# Side-chain swaps in an antibody Fv directed at ZapC

The target was cell division protein ZapC from Idiomarina loihiensis: MESESHWLWLFNTESGKLSVKLSDTDVFDTPYKPSQLVNIHFNEQMMDIEDATTFQIVSETLEAYPADKMPCAPQNAALNATAWCRFGRPQMPQSWHFQKSDISEWPLERRLCELNSGFDQGLFLILDTDDEFATCLLLSEGMQLSAIKSLRQYHVIKVTLNRLLPATVDLALSAQSNWGQQLA

The starting Fv, with VH and VL each numbered sequentially, was: VH: QVQLVQSGAEVKKPGASVKLSCKASGYTFTEYYINWVRQAPGKGLEWIARIYPGSGSTYYNEKFKGRATLTADKSTSTAYMQLSSLRSEDTAVYFCARDTPAYWLKGYFDYWGQGTTVTVSS VL: DIVMTQSPSSLSASVGDRVTITCKASQGISSYVAWYQQKPGKAPKALIYAASTLQSGVPDRFTGSGSGTDFTLTISSLQPEDFADYFCQQYNSYPLTFGGGTKVEIK

Computed backbone of the complex, before any changes:
């Protein structure tokens, strides 16, 4: 509870770096460039209650998975997810990088997904979804999208729901998941 | 100010249908889910279904699938629920409620309508 | 379906008392829990979301806590306007489900 109440957003105009000051000696850098961000007209600014809530619930959601099954530290993913939810520029869909699935709807409890480019299959955190699109943050260390294009860890891409695959970690952990009922 | 204003009370006989309305104002209607929740006299709350007015996409509690039908009219910012084959157990107050758009908050109801009482009696 | 077991079903308390209401989920739901207040003849009013985050305009005498399966709503110093029914709700999974409610009565 106390950690989020003391944290600050930092934006360094020299480097273009969006960061979180966790303590006097501990700063977490996000990987986002200014061209990917909005509302970055500040040097320092306190995290508000919605930022703290997002960090807390994302951390708790990811900490429910065994650490050896996750490609990242849950707190790092939660910090980047919180940054993107607050400052990320709205995305246009880029579904053409990914192979289609038979999915027409996505269960509420599935906060992770996988996407398959034909070159690679990556694990993603779903940041936002409606009944047509999902905005996904890459948890895997990197993902090749094509012969010449890669997606870097914690970077965000928007896709139609028919690109989403169930996360392998969710299938292994749940015998009664809704995905067992939606076999195509 | 976000408001959800519901239609007036209904009295029905078993086997009939009812269509309830929920008019939204103070926000962009197509960007939030509308949920329907009921409360039988002296009982707890029971979720029925939700609709995304932007696309018309719906999701139903299995208990009500086949009897409940959700629709939305974007031009009047009004959501509707029709419940068919009414029984005495359907006597309840029916609420509409707004669902926040953020994925981590999806399913949480920040604003509720005043409720519509439906009485089913023979 | 996730069952939310809420206790007690009712309690009697005096103004100024500390009141605690619990809710237990039939499976892990992280912090996807909300709390609502409902007065007779009225719609529920949102108090808390994400297990512990206070909705705007709600007095800070209301406190939510818990994660996983066990959740608590606490009113630190009960006021006359706090006599109402209280419900927990999970939003981890569809169908969305509610606790059975707790009636808080004046004594």
């Amino acid at each position: 509870m106390e950690s989020e109440s003391h944290w600050l957003w930092l934006f360094n105009t020299e480097s273009g770096k969006l960061s979180v000051k966790l303590s006097d000696t501990d700063v977490f850098d996000t990987p986002y460039k200014p061209s990917q961000l909005v509302n970055i007209h500040f040097n320092e600014q306190m995290m508000d209650i919605e930022d703290a809530t997002t960090f807390q619930i994302v951390s708790e959601t990811l900490e429910a998975y065994p650490a050896d099954k996750m490609p990242c530290a849950p707190q790092n993913a939660a910090l980047n997810a919180t940054a993107w939810c607050r400052f990320g520029r709205p995305q246009m869909p880029q579904s053409w990088h990914f192979q289609k699935s038979d999915i027409s709807e996505w269960p509420l409890e599935r906060r992770l997904c996988e996407l398959n480019s034909g070159f690679d299959q990556g694990l993603f955190l779903i940041l936002d979804t409606d009944d047509e699109f999902a905005t996904c943050l890459l948890l895997s260390e990197g993902m090749q999208l094509s012969a010449i294009k890669s997606l870097r860890q914690y970077h965000v891409i928007k896709v139609t729901l028919n690109r989403l695959l169930p996360a392998t970690v969710d299938l292994a952990l749940s015998a009664q998941s809704n995905w067992g009922q939606q076999l195509a | 100010q976000v408001q959800l204003v519901q239609s007036g009370a209904e009295v029905k006989k078993p086997g009939a249908s009812v269509k309830l309305s929920c008019k939204a104002s103070g926000y962009t209607f197509t960007e939030y889910y509308i949920n329907w929740v009921r409360q039988a006299p002296g009982k707890g709350l029971e979720w029925i279904a939700r609709i995304y007015p932007g696309s018309g996409s719906t999701y139903y509690n299995e208990k009500f699938k086949g009897r409940a039908t959700l629709t939305a009219d974007k031009s009047t910012s009004t959501a509707y629920m029709q419940l068919s084959s009414l029984r005495s157990e359907d006597t309840a107050v029916y609420f509409c409620a707004r669902d926040t758009p953020a994925y981590w908050l999806k399913g949480y109801f920040d604003y509720w309508g005043q409720g519509t009482t439906v009485t089913v009696s023979s | 379906d996730i069952v939310m077991t809420q206790s007690p079903s009712s309690l009697s308390a005096s103004v100024g008392d500390r009141v605690t209401i619990t809710c237990k989920a039939s499976q892990g739901i992280s912090s996807y829990v909300a709390w609502y207040q409902q007065k007779p003849g009225k719609a529920p009013k949102a108090l808390i979301y994400a297990a512990s985050t206070l909705q705007s305009g709600v007095p800070d005498r209301f406190t939510g806590s818990g994660s996983g399966t066990d959740f608590t709503l606490t009113i630190s110093s009960l006021q006359p306007e706090d006599f109402a029914d209280y419900f927990c709700q999970q939003y981890n999974s569809y169908p969305l489900t509610f606790g059975g409610g707790t009636k808080v009565e004046i004594k």

All structures and binding outcomes were computed, and none was confirmed by experiment.

## VL at the interface edge and the flanks of CDR-H3

Round 1 combined VH T100S with VL A50S and Y91H; relative to the starting baseline, predicted binding probably deteriorated. Neither Thr nor Ser at VH position 100 made a steady target contact. Before and after the swaps, VL position 50 only grazed target Thr53 and Ile57, as VL position 91 did Leu108 and Arg111. The contacts offered no explanation, and the baseline stood.

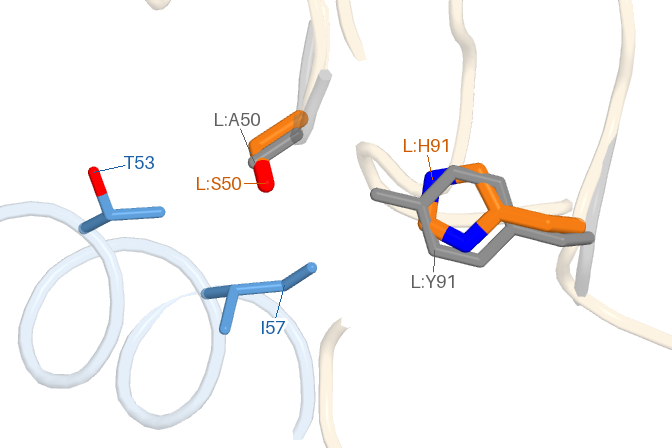
VL A50S and Y91H are shown with target Thr53 and Ile57, with old side chains gray, new ones orange and target residues blue. In every panel, a dashed line is a polar contact in that particular model; the text follows the consensus of the predictions, so the two can differ.

Round 2 paired VH D99E with VL A50S and Y91H, and this variant was predicted to bind far more loosely. VH Asp99 had no steady target contact, and the new complex could not be modelled reliably. Since the VL swaps matched round 1, the longer Glu probably caused the extra loss, perhaps by disturbing the base of CDR-H3. The swaps were dropped.

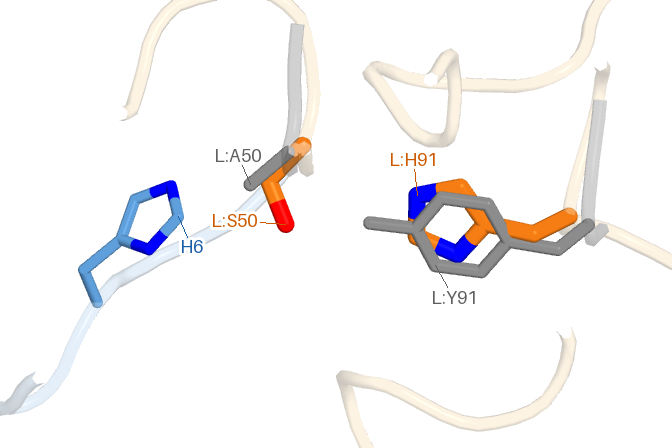
VL A50S and Y91H are shown with target His6, with the old binder laid onto the new pose.

In round 3, VH G107A with VL A50S and Y91H was computed against the baseline, and the outcome was negative for binding. The added methyl of VH Ala107 only brushed target Leu108. VH Trp104 and Leu105 gained contacts, but VL Tyr32 lost its hydrogen bond to target Thr61. Replacing glycine may have constrained the loop, although that swap was not tested alone. The baseline was kept.

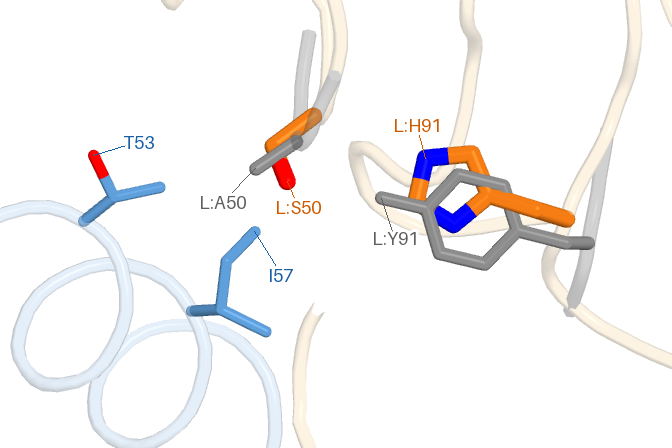
VL A50S and Y91H appear beside target Thr53 and Ile57.

Round 4, the single swap VL Y94W, was flagged as a probable loss of predicted affinity. Both rings rested against target Leu108, so the larger indole found no new partner. Elsewhere, VH Ser57 lost its hydrogen bond to target Asp131, and VH Tyr103 lost packing against target Arg111 and Thr129, while VH Trp104 and Leu105 gained contacts. The extra bulk may have shifted the Fv, and Tyr94 was retained.

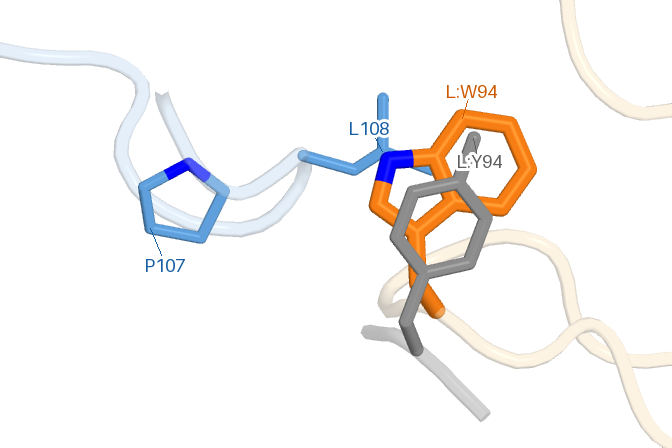
VL Y94W is shown with target Pro107 and Leu108.

Once VH A102S and VL A50S were introduced in round 5, binding was expected to increase relative to the baseline. VH position 102 still had no steady partner, and VL Ser50 skimmed target Thr53 and Ile57 as Ala had. Small hydroxyl groups may suit these peripheral sites, but the contacts did not account for the gain, and neither swap was isolated. Both entered the baseline.

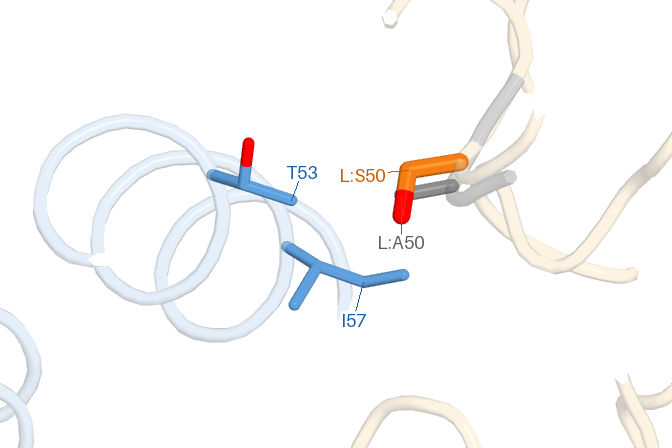
VL A50S is shown with target Thr53 and Ile57.

## CDR-H3 against the target's helix and strand

Round 6 comprised VH S102A, VH W104F and VL Y91H; relative to the new baseline, predicted binding deteriorated. VH Trp104 had lain on a hydrophobic patch formed by Ile57 and Val58 of a target helix and Leu125 and Leu127 of a strand. Phe kept those partners and added Arg111, while VH Arg50 and Tyr103 also gained contacts. The smaller ring may have filled the patch less completely, but the other swaps could equally have been responsible. None was kept.

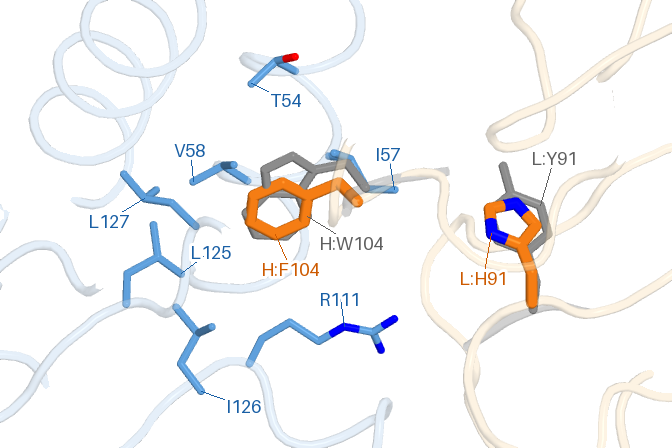
VH W104F and VL Y91H are shown with target residues including Ile57, Val58, Arg111, Leu125 and Leu127.

With VH T100R, VH S102A and VL Y91H, the round 7 variant was predicted to bind much more loosely than the baseline. VH Arg100 formed a salt bridge with target Glu50, where Thr had lacked a partner, and contacts at the other two sites were unchanged. The new charge pair was thus not enough, possibly because a long side chain fitted this part of the loop poorly. The variant was discarded.

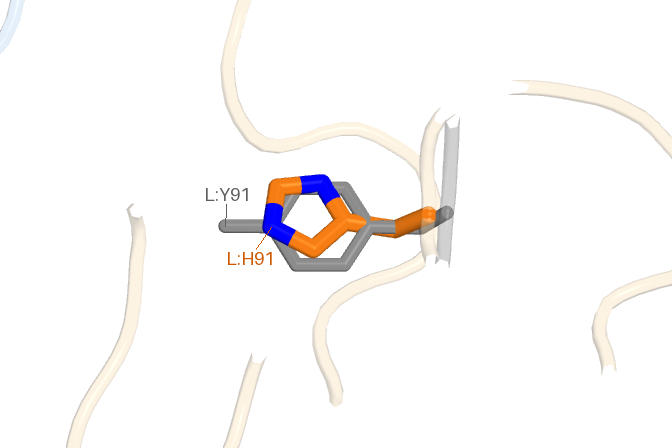
VL Y91H is shown, with no target residue near enough to draw.

Round 8 compared VH P101R, VH S102A and VL Y91H with the baseline, and the computed outcome was strongly negative for binding. Neither Pro nor Arg at VH position 101 engaged the target steadily, and the only new contact was between VH Trp104 and target Arg111. Proline restricts the backbone, so its removal may have loosened CDR-H3, although the contacts did not show this. The round 5 baseline remained.

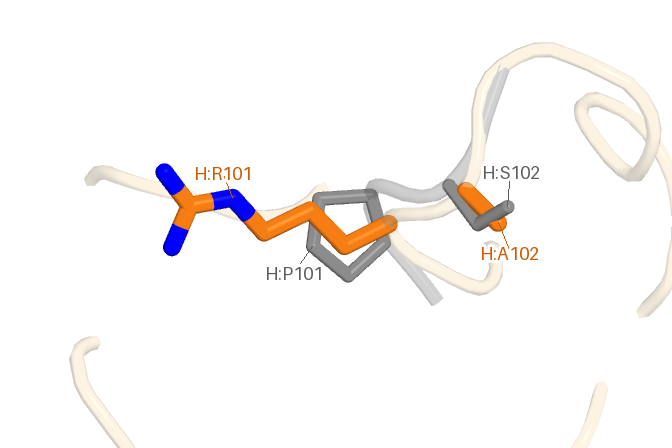
VH P101R and S102A are shown, with no target residue within drawing range.

In round 9, VH K106R with VL Y91H was flagged as a gain in predicted affinity. VH Lys106 had leaned on target Leu108 and hydrogen-bonded to the Thr129 backbone. Arg kept that bond and exchanged the packing for a salt bridge with target Asp128, plausibly because its broad guanidinium group can serve neighbouring acceptors. VL His91 only grazed target Leu108.

VH Tyr103 also gained hydrogen bonds to target Leu108 and Arg111, and VH Trp104 reached Thr61, while VL Tyr32 and Asn92 lost their hydrogen bonds to target Thr61 and Arg111, respectively. The swaps were not tested separately, and both were carried forward.

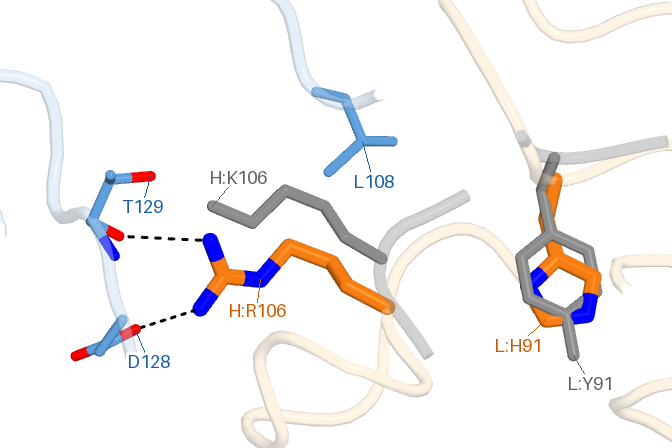
VH K106R and VL Y91H are shown with target Leu108, Asp128 and Thr129.

Once VH S102A and R106Y were applied in round 10, binding was expected to fall far below this baseline. No dependable placement on the target emerged, so the new contacts were unknown. Uncharged Tyr could not reproduce the salt bridge to target Asp128, which was a plausible cause, although VH Ser102 was lost at the same time. Neither swap was adopted.

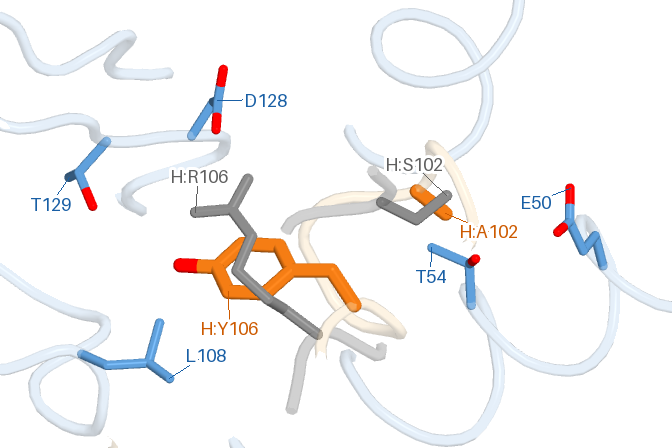
VH R106Y and S102A are shown with target Glu50, Thr54, Leu108, Asp128 and Thr129.

Round 11 introduced VH S102G and R106K; relative to the baseline, modelled binding deteriorated sharply. VH Lys106 returned to target Leu108, with neither the Asp128 salt bridge nor the Thr129 hydrogen bond, and the VH Tyr103 backbone lost its bond to target Arg111. Positive charge alone therefore seemed insufficient at position 106. VH Gly102 made no steady contact but may have added unfavorable flexibility. The baseline was unchanged.

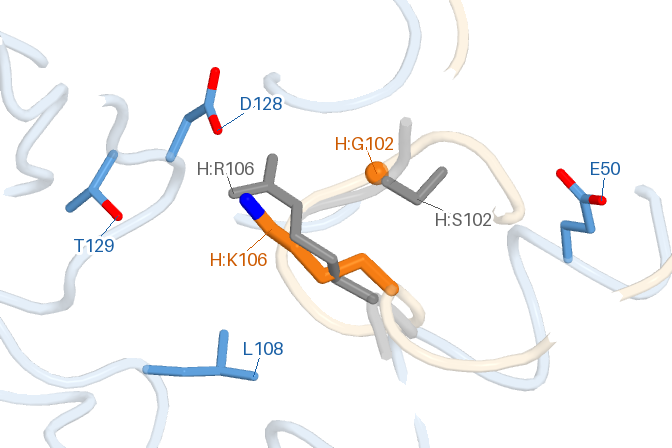
VH R106K and S102G are shown with target Glu50, Leu108, Asp128 and Thr129.

## CDR-H2, CDR-L3 and the CDR-H3 aromatics

The round 12 variant, carrying VH Y52Q, S55R and S102R with VL L96Y, was predicted to bind slightly more tightly. None of the replaced residues had a steady target contact. VH Arg55 now formed salt bridges with Asp130 and Glu132 in an acidic target loop, and VH Arg102 did so with Glu50 and Asp51 on the target helix. VL Tyr96 settled against target Leu108 and VH Trp104 gained packing against Leu127, whereas VH Gln52 remained unengaged.

VH Arg102 also lay near target Arg86, and repulsion between them may have limited the gain. No single swap could be credited, and all four joined the baseline.

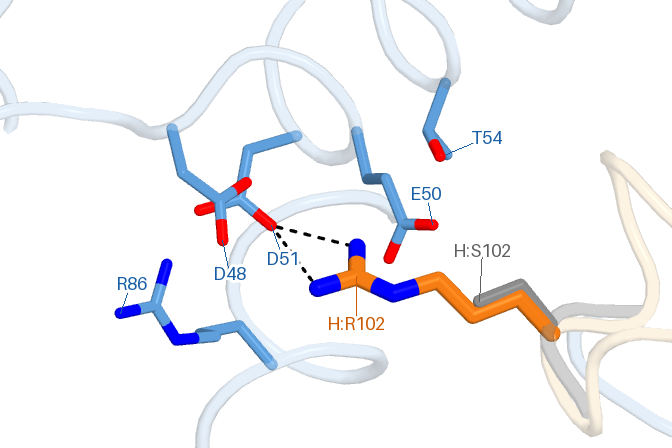
VH S102R is shown with target Asp48, Glu50, Asp51, Thr54 and Arg86.

For VH Y103H with VL S31A and S93N in round 13, the computed effect on binding was negative. VH Tyr103 had spanned target Leu108, Arg111 and the strand from Ile126 to Thr129. The smaller His reached only Leu127 and Asp128, with a hydrogen bond to Arg111. VL Ala31 lacked the hydroxyl that had bonded to target Glu60, and VH Arg50 and Ser57 lost their polar links to target Asp131. These losses apparently outweighed gains such as a hydrogen bond from VL Asn93 to target Glu109, and the swaps were dropped.

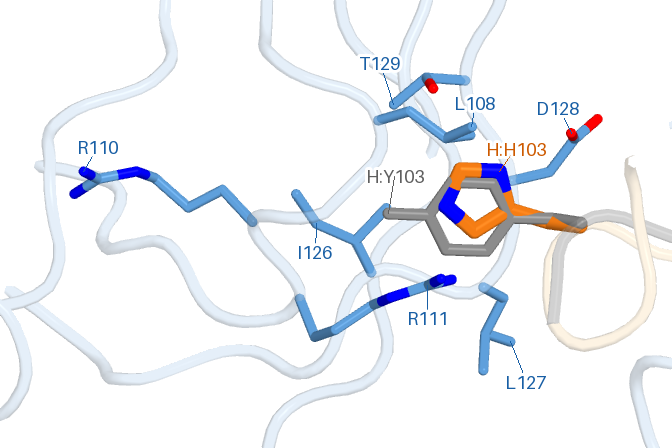
VH Y103H is shown with target Leu108, Arg110, Arg111 and Ile126 to Thr129.

Round 14, VH K65Q with Y108W, was flagged as leaving predicted affinity about the same. Neither the framework site 65 nor the CDR-H3 site 108 touched the target steadily, before or after. VH Arg55 traded packing against target Asp130 for Phe133 and came near the like-charged Lys158, while VL Ser31 and Ser50 lost contacts with target Glu60 and Ile57. These shifts had little apparent net effect, and the baseline was retained.

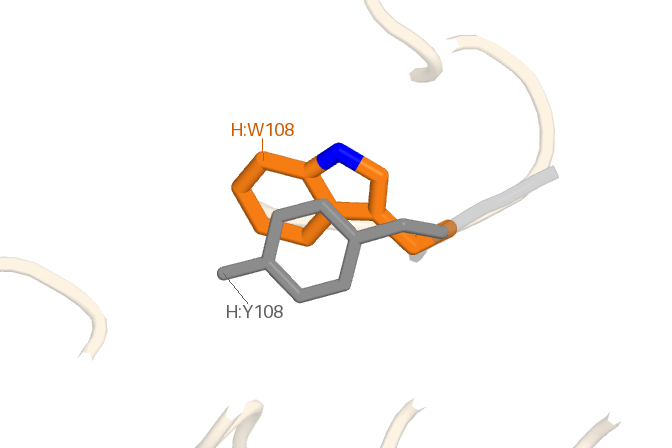
VH Y108W is shown, with no target residue close enough to draw.

## The whole interface

The best design came from round 12 and was predicted to bind far better than the start, with a confidently modelled interface. It carried VH Y52Q, S55R, A102R and K106R, and VL A50S, Y91H and L96Y.

Its sequence was: VH: QVQLVQSGAEVKKPGASVKLSCKASGYTFTEYYINWVRQAPGKGLEWIARIQPGRGSTYYNEKFKGRATLTADKSTSTAYMQLSSLRSEDTAVYFCARDTPRYWLRGYFDYWGQGTTVTVSS VL: DIVMTQSPSSLSASVGDRVTITCKASQGISSYVAWYQQKPGKAPKALIYSASTLQSGVPDRFTGSGSGTDFTLTISSLQPEDFADYFCQQHNSYPYTFGGGTKVEIK

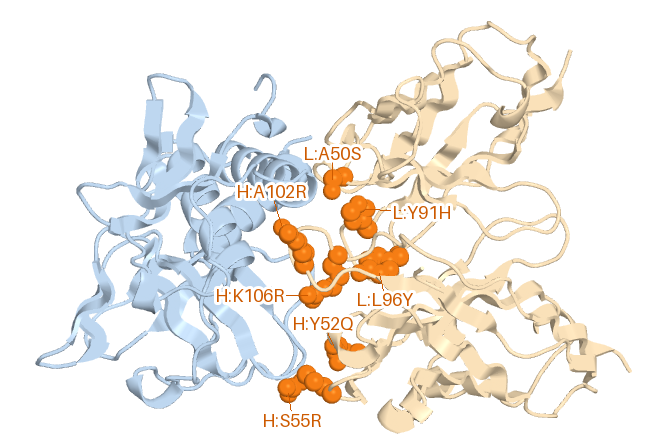
The final complex is shown with the target pale blue, the binder pale orange and side chains that differ from the start as orange spheres.

The predictions favored large aromatics at the centre of CDR-H3: VH Trp104 on the target's hydrophobic patch of Ile57, Val58, Leu125 and Leu127, and VH Tyr103 spanning the adjoining strand and loop. Around these, they favored arginines facing target carboxylates, with VH Arg106 at Asp128, Arg50 at Asp131, Arg55 at Asp130 and Glu132, and Arg102 at Glu50 and Asp51. In VL, the favored design placed Tyr94 and Tyr96 against target Leu108, Tyr32 against Ile57 and Arg111, and the small polar Ser31, Ser50 and Thr53 along the target helix.

The predictions argued against variants with smaller rings at VH 103 or 104, Lys or Tyr in place of VH Arg106, and probably Trp at VL 94. They also disfavored variants altering VH Asp99, Thr100, Pro101 or Gly107, which may shape the loop without holding the target, even when a salt bridge was gained. Because most swaps were made in groups, these preferences applied more firmly to the combinations than to any single residue.